The target is a DUF2384 domain-containing protein from Variovorax, and the sequence used here may be just one domain of it. The binding site is a set of helices and loops where aromatic side chains lie among polar and charged ones.

Target sequence: MDQAPTQRPLHDPAGQGTADHRRLAQQLCDVVDGREILSPAKFIEMVGMDLDSFASNAHVHRSTVIRAPGAESIQSHIRTSLQVLAAVTTVSGGALKSAVFWYRNEPLAPFNYKTAESLVAEGRAADVLNLLESYQAGFVG

The starting minibinder, 64 residues long: MSESEEERERRLRRAREAYLKYVDELIREFDLREARELYERLARLFSAMFRAIFLERLAEAAAQ

Predicted complex (target, then binder):
């Protein structure tokens, strides 16, 4: 039983998670010194968090976010957070506002009722993605 | 007391407060048909506590 990973998710309704990820990443795009980055300011606005919370979650000082938004630690954190947010958005049928609410507020029983946001900050995004994958089994028929 | 048990209770209490506020916002934003459709999508993601609050608020809105 061979599950071929699809290379054509862009126009496939079953590949909506990939489209959601691309859409969210495009909303976060900024150009700094001729390079594309994922903007922390746009991420903060999308999620409705504040700078101190973002910096804490990314394990950097707030001044690093302001002065070096393209730093790899920050970019890696946004990429990982976006993977989870896109997966939740897909499971919720494209409702970004509700996906953000879940990400920040839903206490996850398998993980001592920590939120997805907290788990991502701890480097456990994979655990959240695995949980969401089990939910997709119930939504994708 | 156990840190794990006390922290669990704190996290659940915080979540309940957030749910009450958020569900009220959602039901004000949508008509009853839309709110029920949204519930169906969200119920698969959220805990039983969220579902109970949402259903209670839907019932209250339907009764006026």
């Amino acid at each position: 039983m061979d599950q071929a990973p699809t290379q054509r998710p862009l126009h496939d309704p079953a590949g909506q998670g990939t489209a959601d990820h691309r859409r969210l990443a495009q909303q976060l795009c900024d150009v700094v010194d001729g390079r594309e980055i994922l903007s922390p300011a746009k991420f903060i606005e999308m999620v409705g968090m504040d700078l101190d919370s973002f910096a804490s979650n990314a394990h950097v000082h707030r001044s690093t976010v302001i002065r070096a938004p393209g730093a790899e630690s920050i970019q890696s954190h946004i990429r990982t957070s976006l993977q989870v947010l896109a997966a939740v958005t897909t499971v919720s049928g494209g409702a970004l506002k509700s996906a953000v609410f879940w990400y920040r507020n839903e206490p996850l029983a398998p993980f001592n009722y920590k939120t997805a946001e907290s788990l991502v900050a701890e480097g456990r995004a994979a655990d959240v993605l695995n949980l969401l994958e089990s939910y997709q089994a119930g939504f994708v028929g | 007391m156990s840190e794990s048990e006390e922290e669990r209770e704190r996290r659940l209490r915080r979540a309940r407060e957030a749910y009450l506020k958020y569900v009220d916002e959602l039901i004000r934003e949508f008509d009853l048909r839309e709110a029920r459709e949204l519930y169906e999508r969200l119920a698969r993601l959220f805990s039983a506590m969220f579902r109970a609050i949402f259903l209670e608020r839907l019932a209250e809105a339907a009764a006026q």

Nothing here is measured: the structures and the effects on binding are all computational predictions. Each design is made from the best one so far, called the baseline, and every change is in the binder.

## Design 1

Arginine 11 goes to alanine, tyrosine 19 to arginine and leucine 42 to alanine. In the binder's first helix, Arg11 hydrogen-bonds to the target's Asn112 backbone and rests against Tyr113 and Lys114, while Tyr19 meets target Phe101 and Glu106. In the second helix, Leu42 touches target Ser98. Would this variant bind more weakly than the baseline, or more strongly?

More weakly, the prediction says. Arg19 forms a salt bridge with Glu106 and Ala42 touches target Ser92, but Ala11 only grazes Tyr113. The lost contacts may outweigh the new charge pair, though no single change can be blamed.

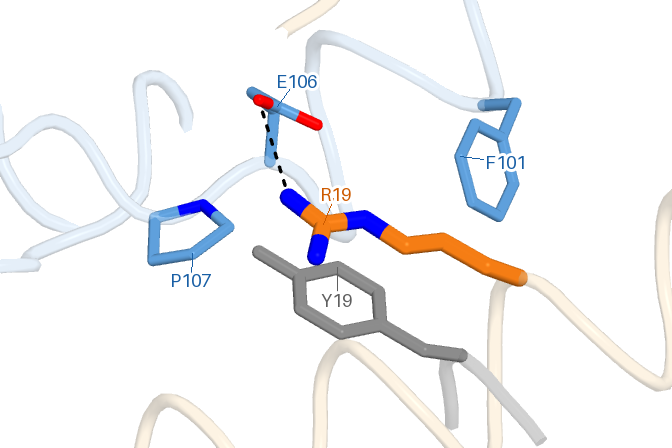
Tyrosine 19 to arginine beside target Phe101, Glu106 and Pro107, with the old side chain gray, the new one orange and target residues blue. Dashes in these pictures mark polar contacts in a single prediction; the text goes by what most predictions agree on, which may be fewer bonds.

## Design 2

Ala18, in the first helix, sits against the target's Phe101 and Asn105. Does alanine 18 to tyrosine make a stronger binder, a weaker binder or no difference?

A much weaker binder is predicted, with no reliable placement on the target. There is probably too little room for a ring.

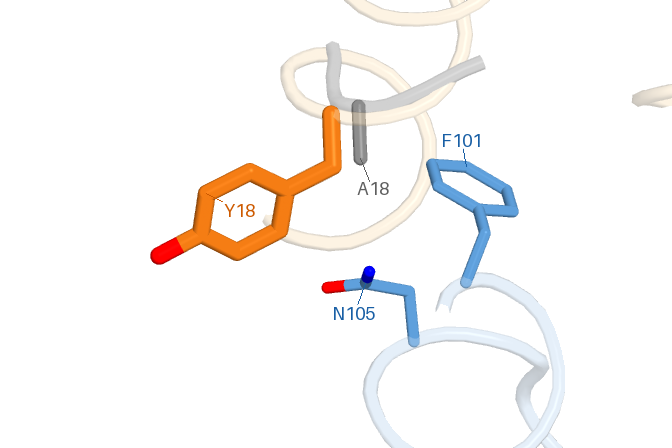
Alanine 18 to tyrosine, with target Phe101 and Asn105.

## Design 3

Arginine 11 goes to lysine, tyrosine 22 to valine and leucine 42 to isoleucine. Arg11 holds the target's Asn112 loop. Tyr22, in the first helix, lies against target Phe101 and hydrogen-bonds to Ser98, which binder Leu42 also touches. In which direction do these changes push binding?

Sharply downward in the prediction. No dependable bound structure emerges, so contacts cannot show which change matters most.

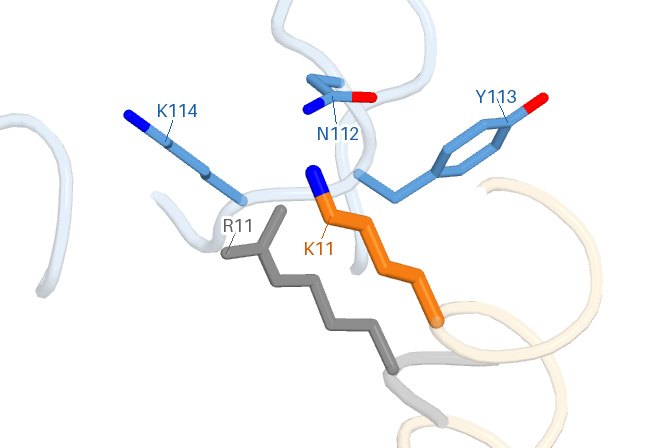
Arginine 11 to lysine, with target Asn112, Tyr113 and Lys114.

## Design 4

Would you expect arginine 11 to leucine, alone, to help the binder engage the target where Arg11 meets Asn112, Tyr113 and Lys114?

No, it is expected to hinder engagement. Leu11 keeps only the Tyr113 contact. Its shorter, nonpolar side chain cannot donate a hydrogen bond to the Asn112 backbone, which likely explains the loss.

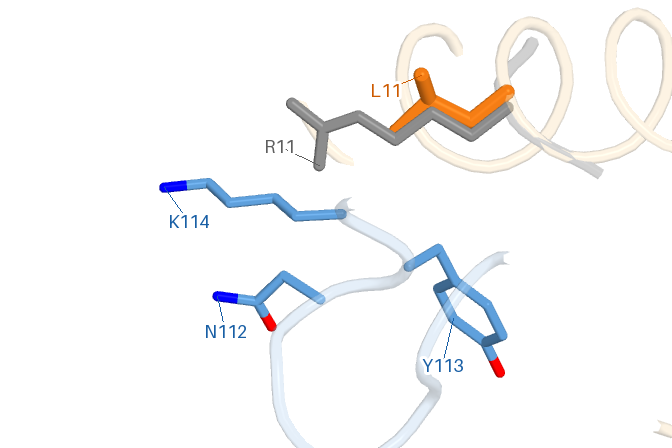
Arginine 11 to leucine, with target Asn112, Tyr113 and Lys114.

## Design 5

Leucine 42 to tyrosine enlarges a side chain that rests on target Ser98. Would this variant bind more weakly or more strongly?

Far more weakly, as modelled. Tyr42 reaches target Ser92 and Ala95 and hydrogen-bonds to Ser98, but binder Arg41 loses its bond to the Ser92 backbone. The ring may gain its contacts by shifting the helix out of place.

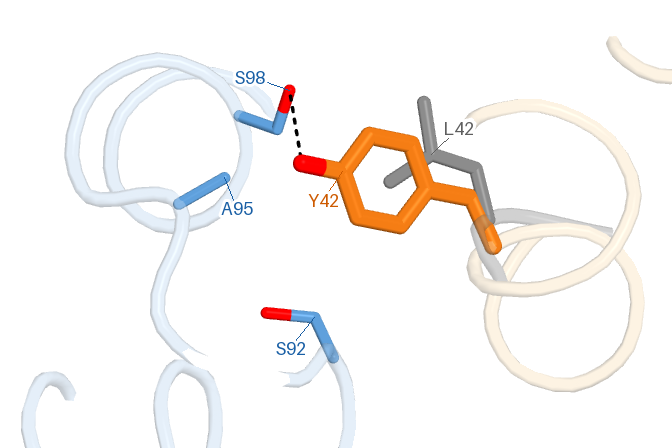
Leucine 42 to tyrosine, with target Ser92, Ala95 and Ser98.

## Design 6

Where the second helix runs into a loop, arginine 44 goes to lysine, leucine 45 to glutamine and phenylalanine 46 to tryptophan. Arg44 touches target Phe139, Leu45 nestles among target Val91, Ser92, Trp102 and Tyr135, and Phe46 meets target Phe101, Trp102 and Glu106. Is this a stronger binder, a weaker one or neither?

A much weaker one, by prediction. Lys44 and Trp46 hardly reach the target, and Gln45 loses both the packing and a backbone hydrogen bond with Trp102. Polar glutamine plausibly suits this hydrophobic patch poorly, though its effect is not isolated.

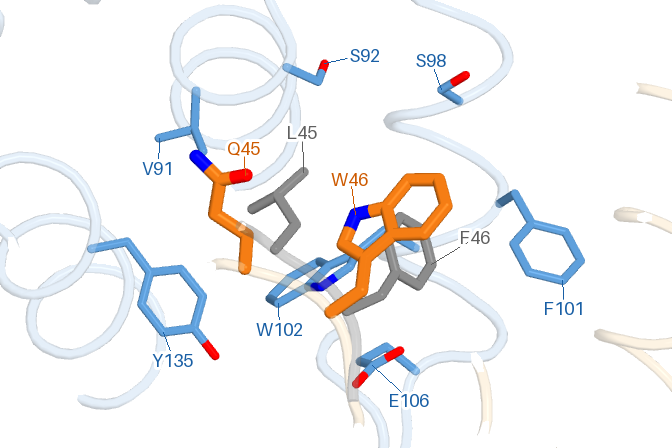
Leucine 45 to glutamine and phenylalanine 46 to tryptophan, near target Val91, Phe101, Trp102 and Tyr135.

## Design 7

Arginine 11 to tyrosine puts a ring beside the target's Asn112, Tyr113 and Lys114. Which way does it push binding?

Steeply downward, as computed. Tyr11 adds contact with target Thr115 and a hydrogen bond to Ser118, but the Asn112 bond disappears and binder Leu45 no longer lies against target Trp102. Accommodating the ring may disturb the fit some distance away.

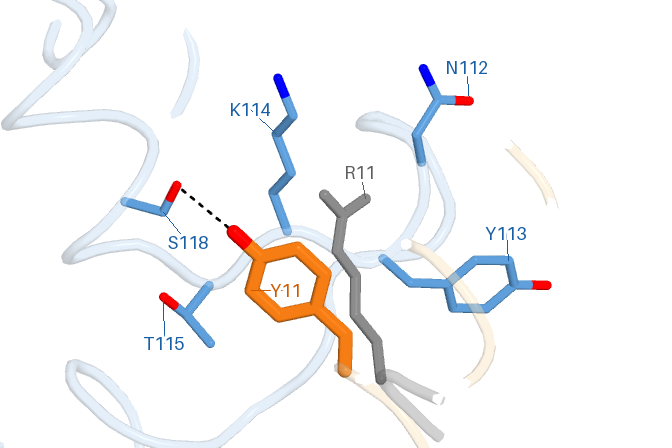
Arginine 11 to tyrosine, with target Asn112, Tyr113, Lys114, Thr115 and Ser118.

## Design 8

Leu12, in the first helix, touches target Pro107 and Tyr113. Should leucine 12 to proline help engagement?

No, it is predicted to hinder it. Pro12 keeps Tyr113 but loses Pro107, and binder Arg8 moves from target Tyr113 to Asn112. Proline lacks the backbone hydrogen that helices rely on, so it may also distort this turn.

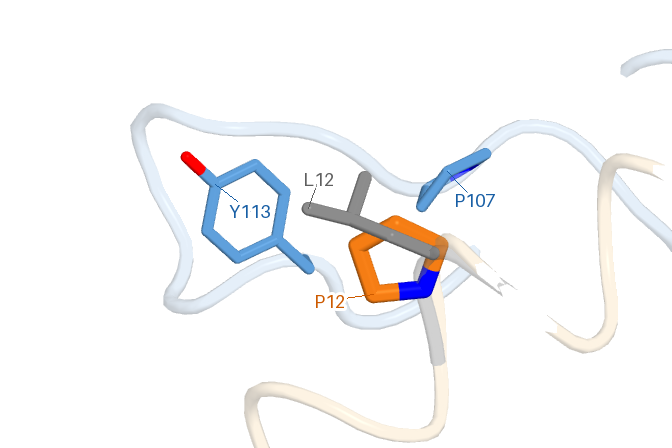
Leucine 12 to proline, with target Pro107 and Tyr113.

## Design 9

Arginine 11 to tryptophan replaces the side chain spanning target Asn112, Tyr113 and Lys114. Would binding be weaker than in the baseline, or stronger?

Much weaker, according to the prediction. Trp11 touches only Tyr113. A rigid ring seems a poor substitute for arginine's flexible reach to the Asn112 backbone.

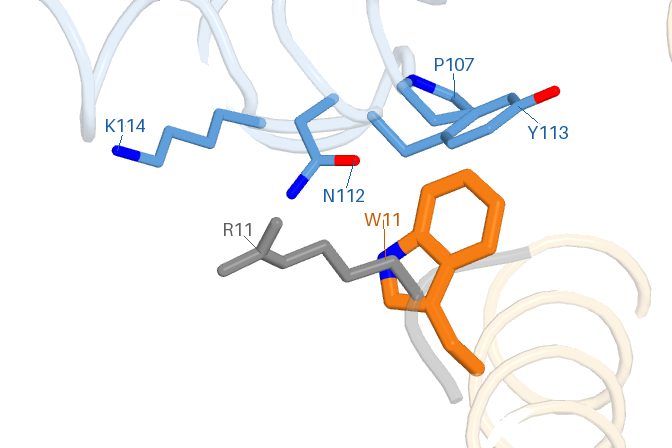
Arginine 11 to tryptophan, with target Pro107, Asn112, Tyr113 and Lys114.

## Design 10

Leucine 42 goes to isoleucine, leucine 45 to valine and phenylalanine 46 to methionine. The old residues cover target Ser98 and the patch around Trp102. Does this count as stronger, weaker or unchanged?

Weaker, as modelled. Ile42 shifts to target Ser92, Val45 touches target Trp102, Leu132 and Tyr135, and Met46 merely brushes target Glu106. Losing the aromatic contacts of Phe46 is a plausible cause, but the three effects cannot be separated.

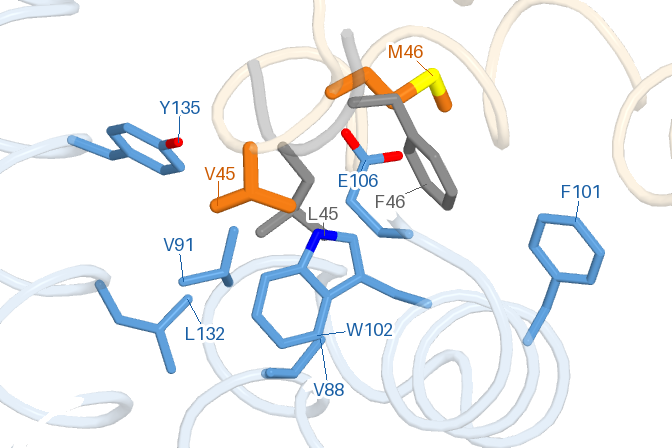
Leucine 45 to valine and phenylalanine 46 to methionine, near target Phe101, Trp102, Glu106, Leu132 and Tyr135.

## Design 11

Alanine 18 to valine adds two methyl groups against target Phe101 and Asn105. In which direction does binding move?

Far downward, the computation suggests. Val18 keeps both neighbors, but binder Tyr22 loses part of its hold on target Ser98, and binder Leu45 loses its packing against target Trp102. As with tyrosine here, extra bulk probably wedges the surfaces apart.

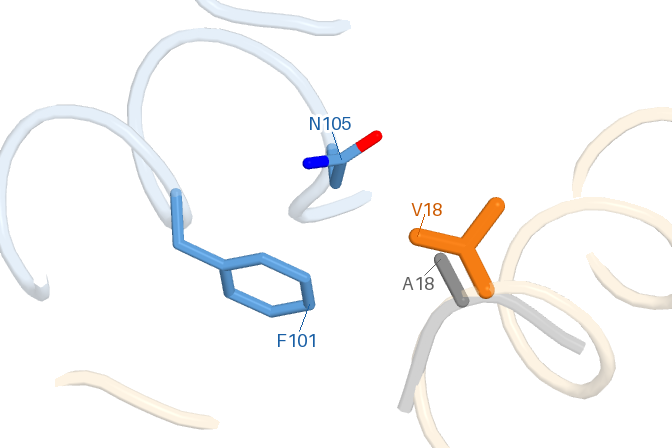
Alanine 18 to valine, with target Phe101 and Asn105.

## Design 12

Tyrosine 22 goes to phenylalanine, arginine 44 to lysine and leucine 45 to valine. On the target, the first meets Ser98 and Phe101, the second Phe139 and the third the Trp102 patch. Would you expect these changes to help?

Yes, they are predicted to help, and all three enter the baseline. Phe22 gives up the hydrogen bonds to Ser98 but lies against target Lys97, Ser98 and Phe101. Val45 keeps leucine's partners and adds target Val88, while Lys44 makes little contact. Binder Arg41 moves its hydrogen bond from the backbone of target Ser92 to that of Gly93. The smaller side chains may let the helices settle better, though the credit belongs to the set.

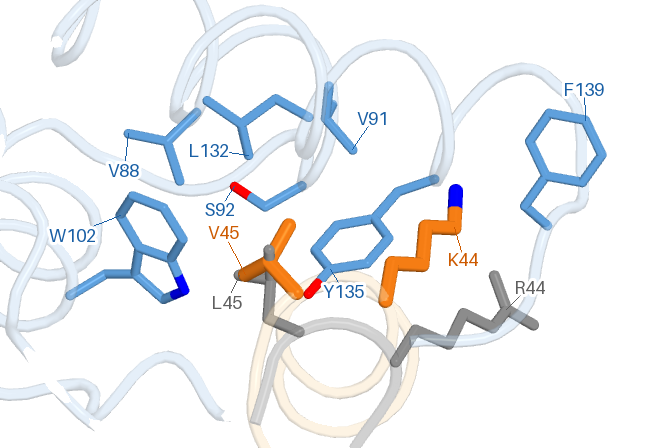
Leucine 45 to valine and arginine 44 to lysine, near target Val88, Val91, Trp102, Tyr135 and Phe139.

## Design 13

Leu38, in the second helix, has no lasting contact with the target. Where does leucine 38 to glutamate belong: stronger, weaker or unchanged?

Stronger, by prediction, and this becomes the baseline. Glu38 touches target Gly94 and hydrogen-bonds to Ser98 and the Ala95 backbone. Its carboxylate can accept bonds from hydroxyl and backbone amide groups, which likely gives the binder an extra anchor.

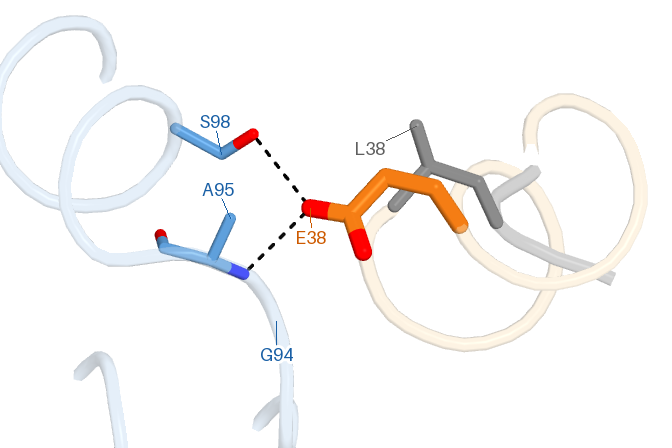
Leucine 38 to glutamate, with target Gly94, Ala95 and Ser98.

## Design 14

Arginine 41 goes to asparagine, leucine 42 to proline and phenylalanine 46 to threonine. Arg41 now rests on target Gly93 and Gly94, Leu42 on target Ser98, and Phe46 on target Phe101, Trp102 and Glu106. Which way is binding pushed?

Strongly downward in the prediction, which finds no trustworthy bound arrangement. Proline may break the helix and threonine may leave the aromatic patch uncovered, but there are no contacts to confirm either idea.

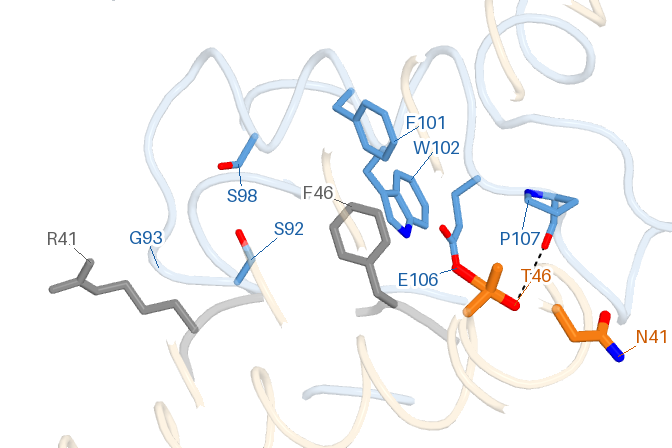
Phenylalanine 46 to threonine and arginine 41 to asparagine, near target Gly93, Phe101, Trp102 and Glu106.

## Design 15

Asp31 lies in a binder loop and makes no persistent target contact. Would aspartate 31 to threonine help engagement?

No, predicted engagement is about the same, and the baseline stays. Thr31 also forms no steady contact, which probably explains the indifference.

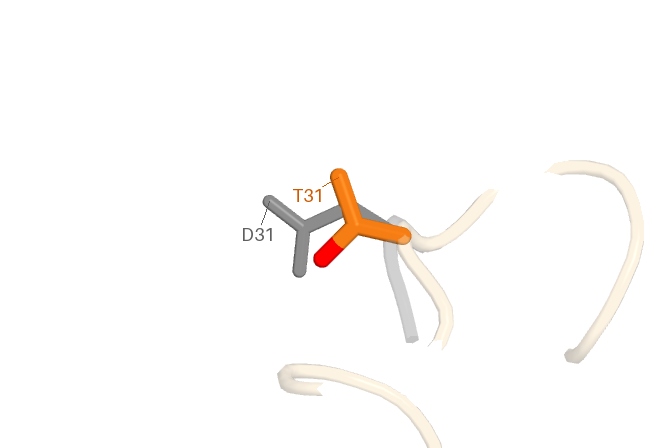
Aspartate 31 to threonine, with no target residue near enough to draw.

## Design 16

Arginine 11 goes to leucine, glutamate 29 to serine and lysine 44 to glutamate. Arg11 holds target Asn112 and Tyr113, Glu29 in the first helix forms a salt bridge with target Lys97, and Lys44 touches target Ser92. Would this variant bind more weakly or more strongly?

Far more weakly, as computed. Leu11 retains only Tyr113, Ser29 scarcely reaches Lys97, and Glu44 just skims target Val91 and Tyr135. Losing a hydrogen bond and a salt bridge together probably contributes.

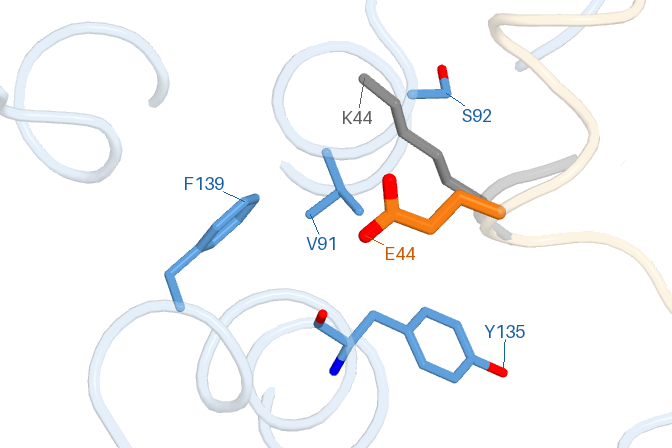
Lysine 44 to glutamate, with target Val91, Ser92, Tyr135 and Phe139.

## What does this target want from a binder?

The best predicted binder is design 13, which carries tyrosine 22 to phenylalanine, leucine 38 to glutamate, arginine 44 to lysine and leucine 45 to valine.

Its sequence: MSESEEERERRLRRAREAYLKFVDELIREFDLREAREEYERLAKVFSAMFRAIFLERLAEAAAQ

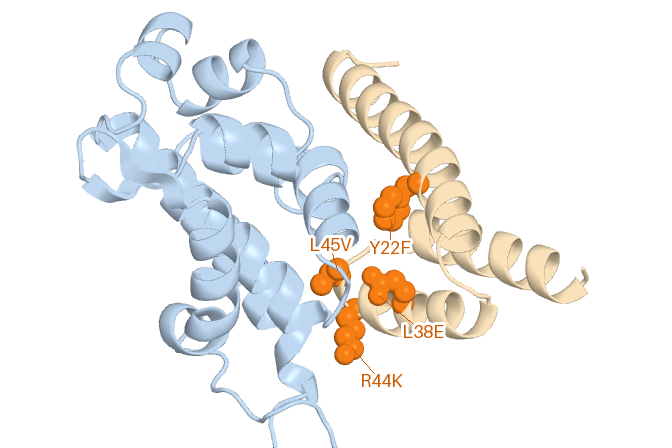
The final complex, with the target pale blue, the binder pale orange and the side chains that differ from the start as orange spheres.

Along the first helix, the predictions favor arginine at 11 to reach the target's Asn112 backbone, leucine at 12 against target Pro107 and Tyr113, and a small alanine at 18. Aromatic residues at 19 and 22 cover target Phe101, and Glu29 pairs with target Lys97, although these three are changed only alongside others.

Along the second helix, they favor glutamate at 38 to accept hydrogen bonds from target Ala95 and Ser98, and leucine at 42. The combined changes also point to a compact hydrophobic residue at 45 and phenylalanine at 46, both against target Trp102.

The predictions argue against added bulk at 18, tyrosine at 42, replacing Arg11 and putting proline in the contacting helices, and more tentatively against a polar residue at 45. A larger side chain that gains contacts of its own can still lower predicted binding when contacts elsewhere are lost.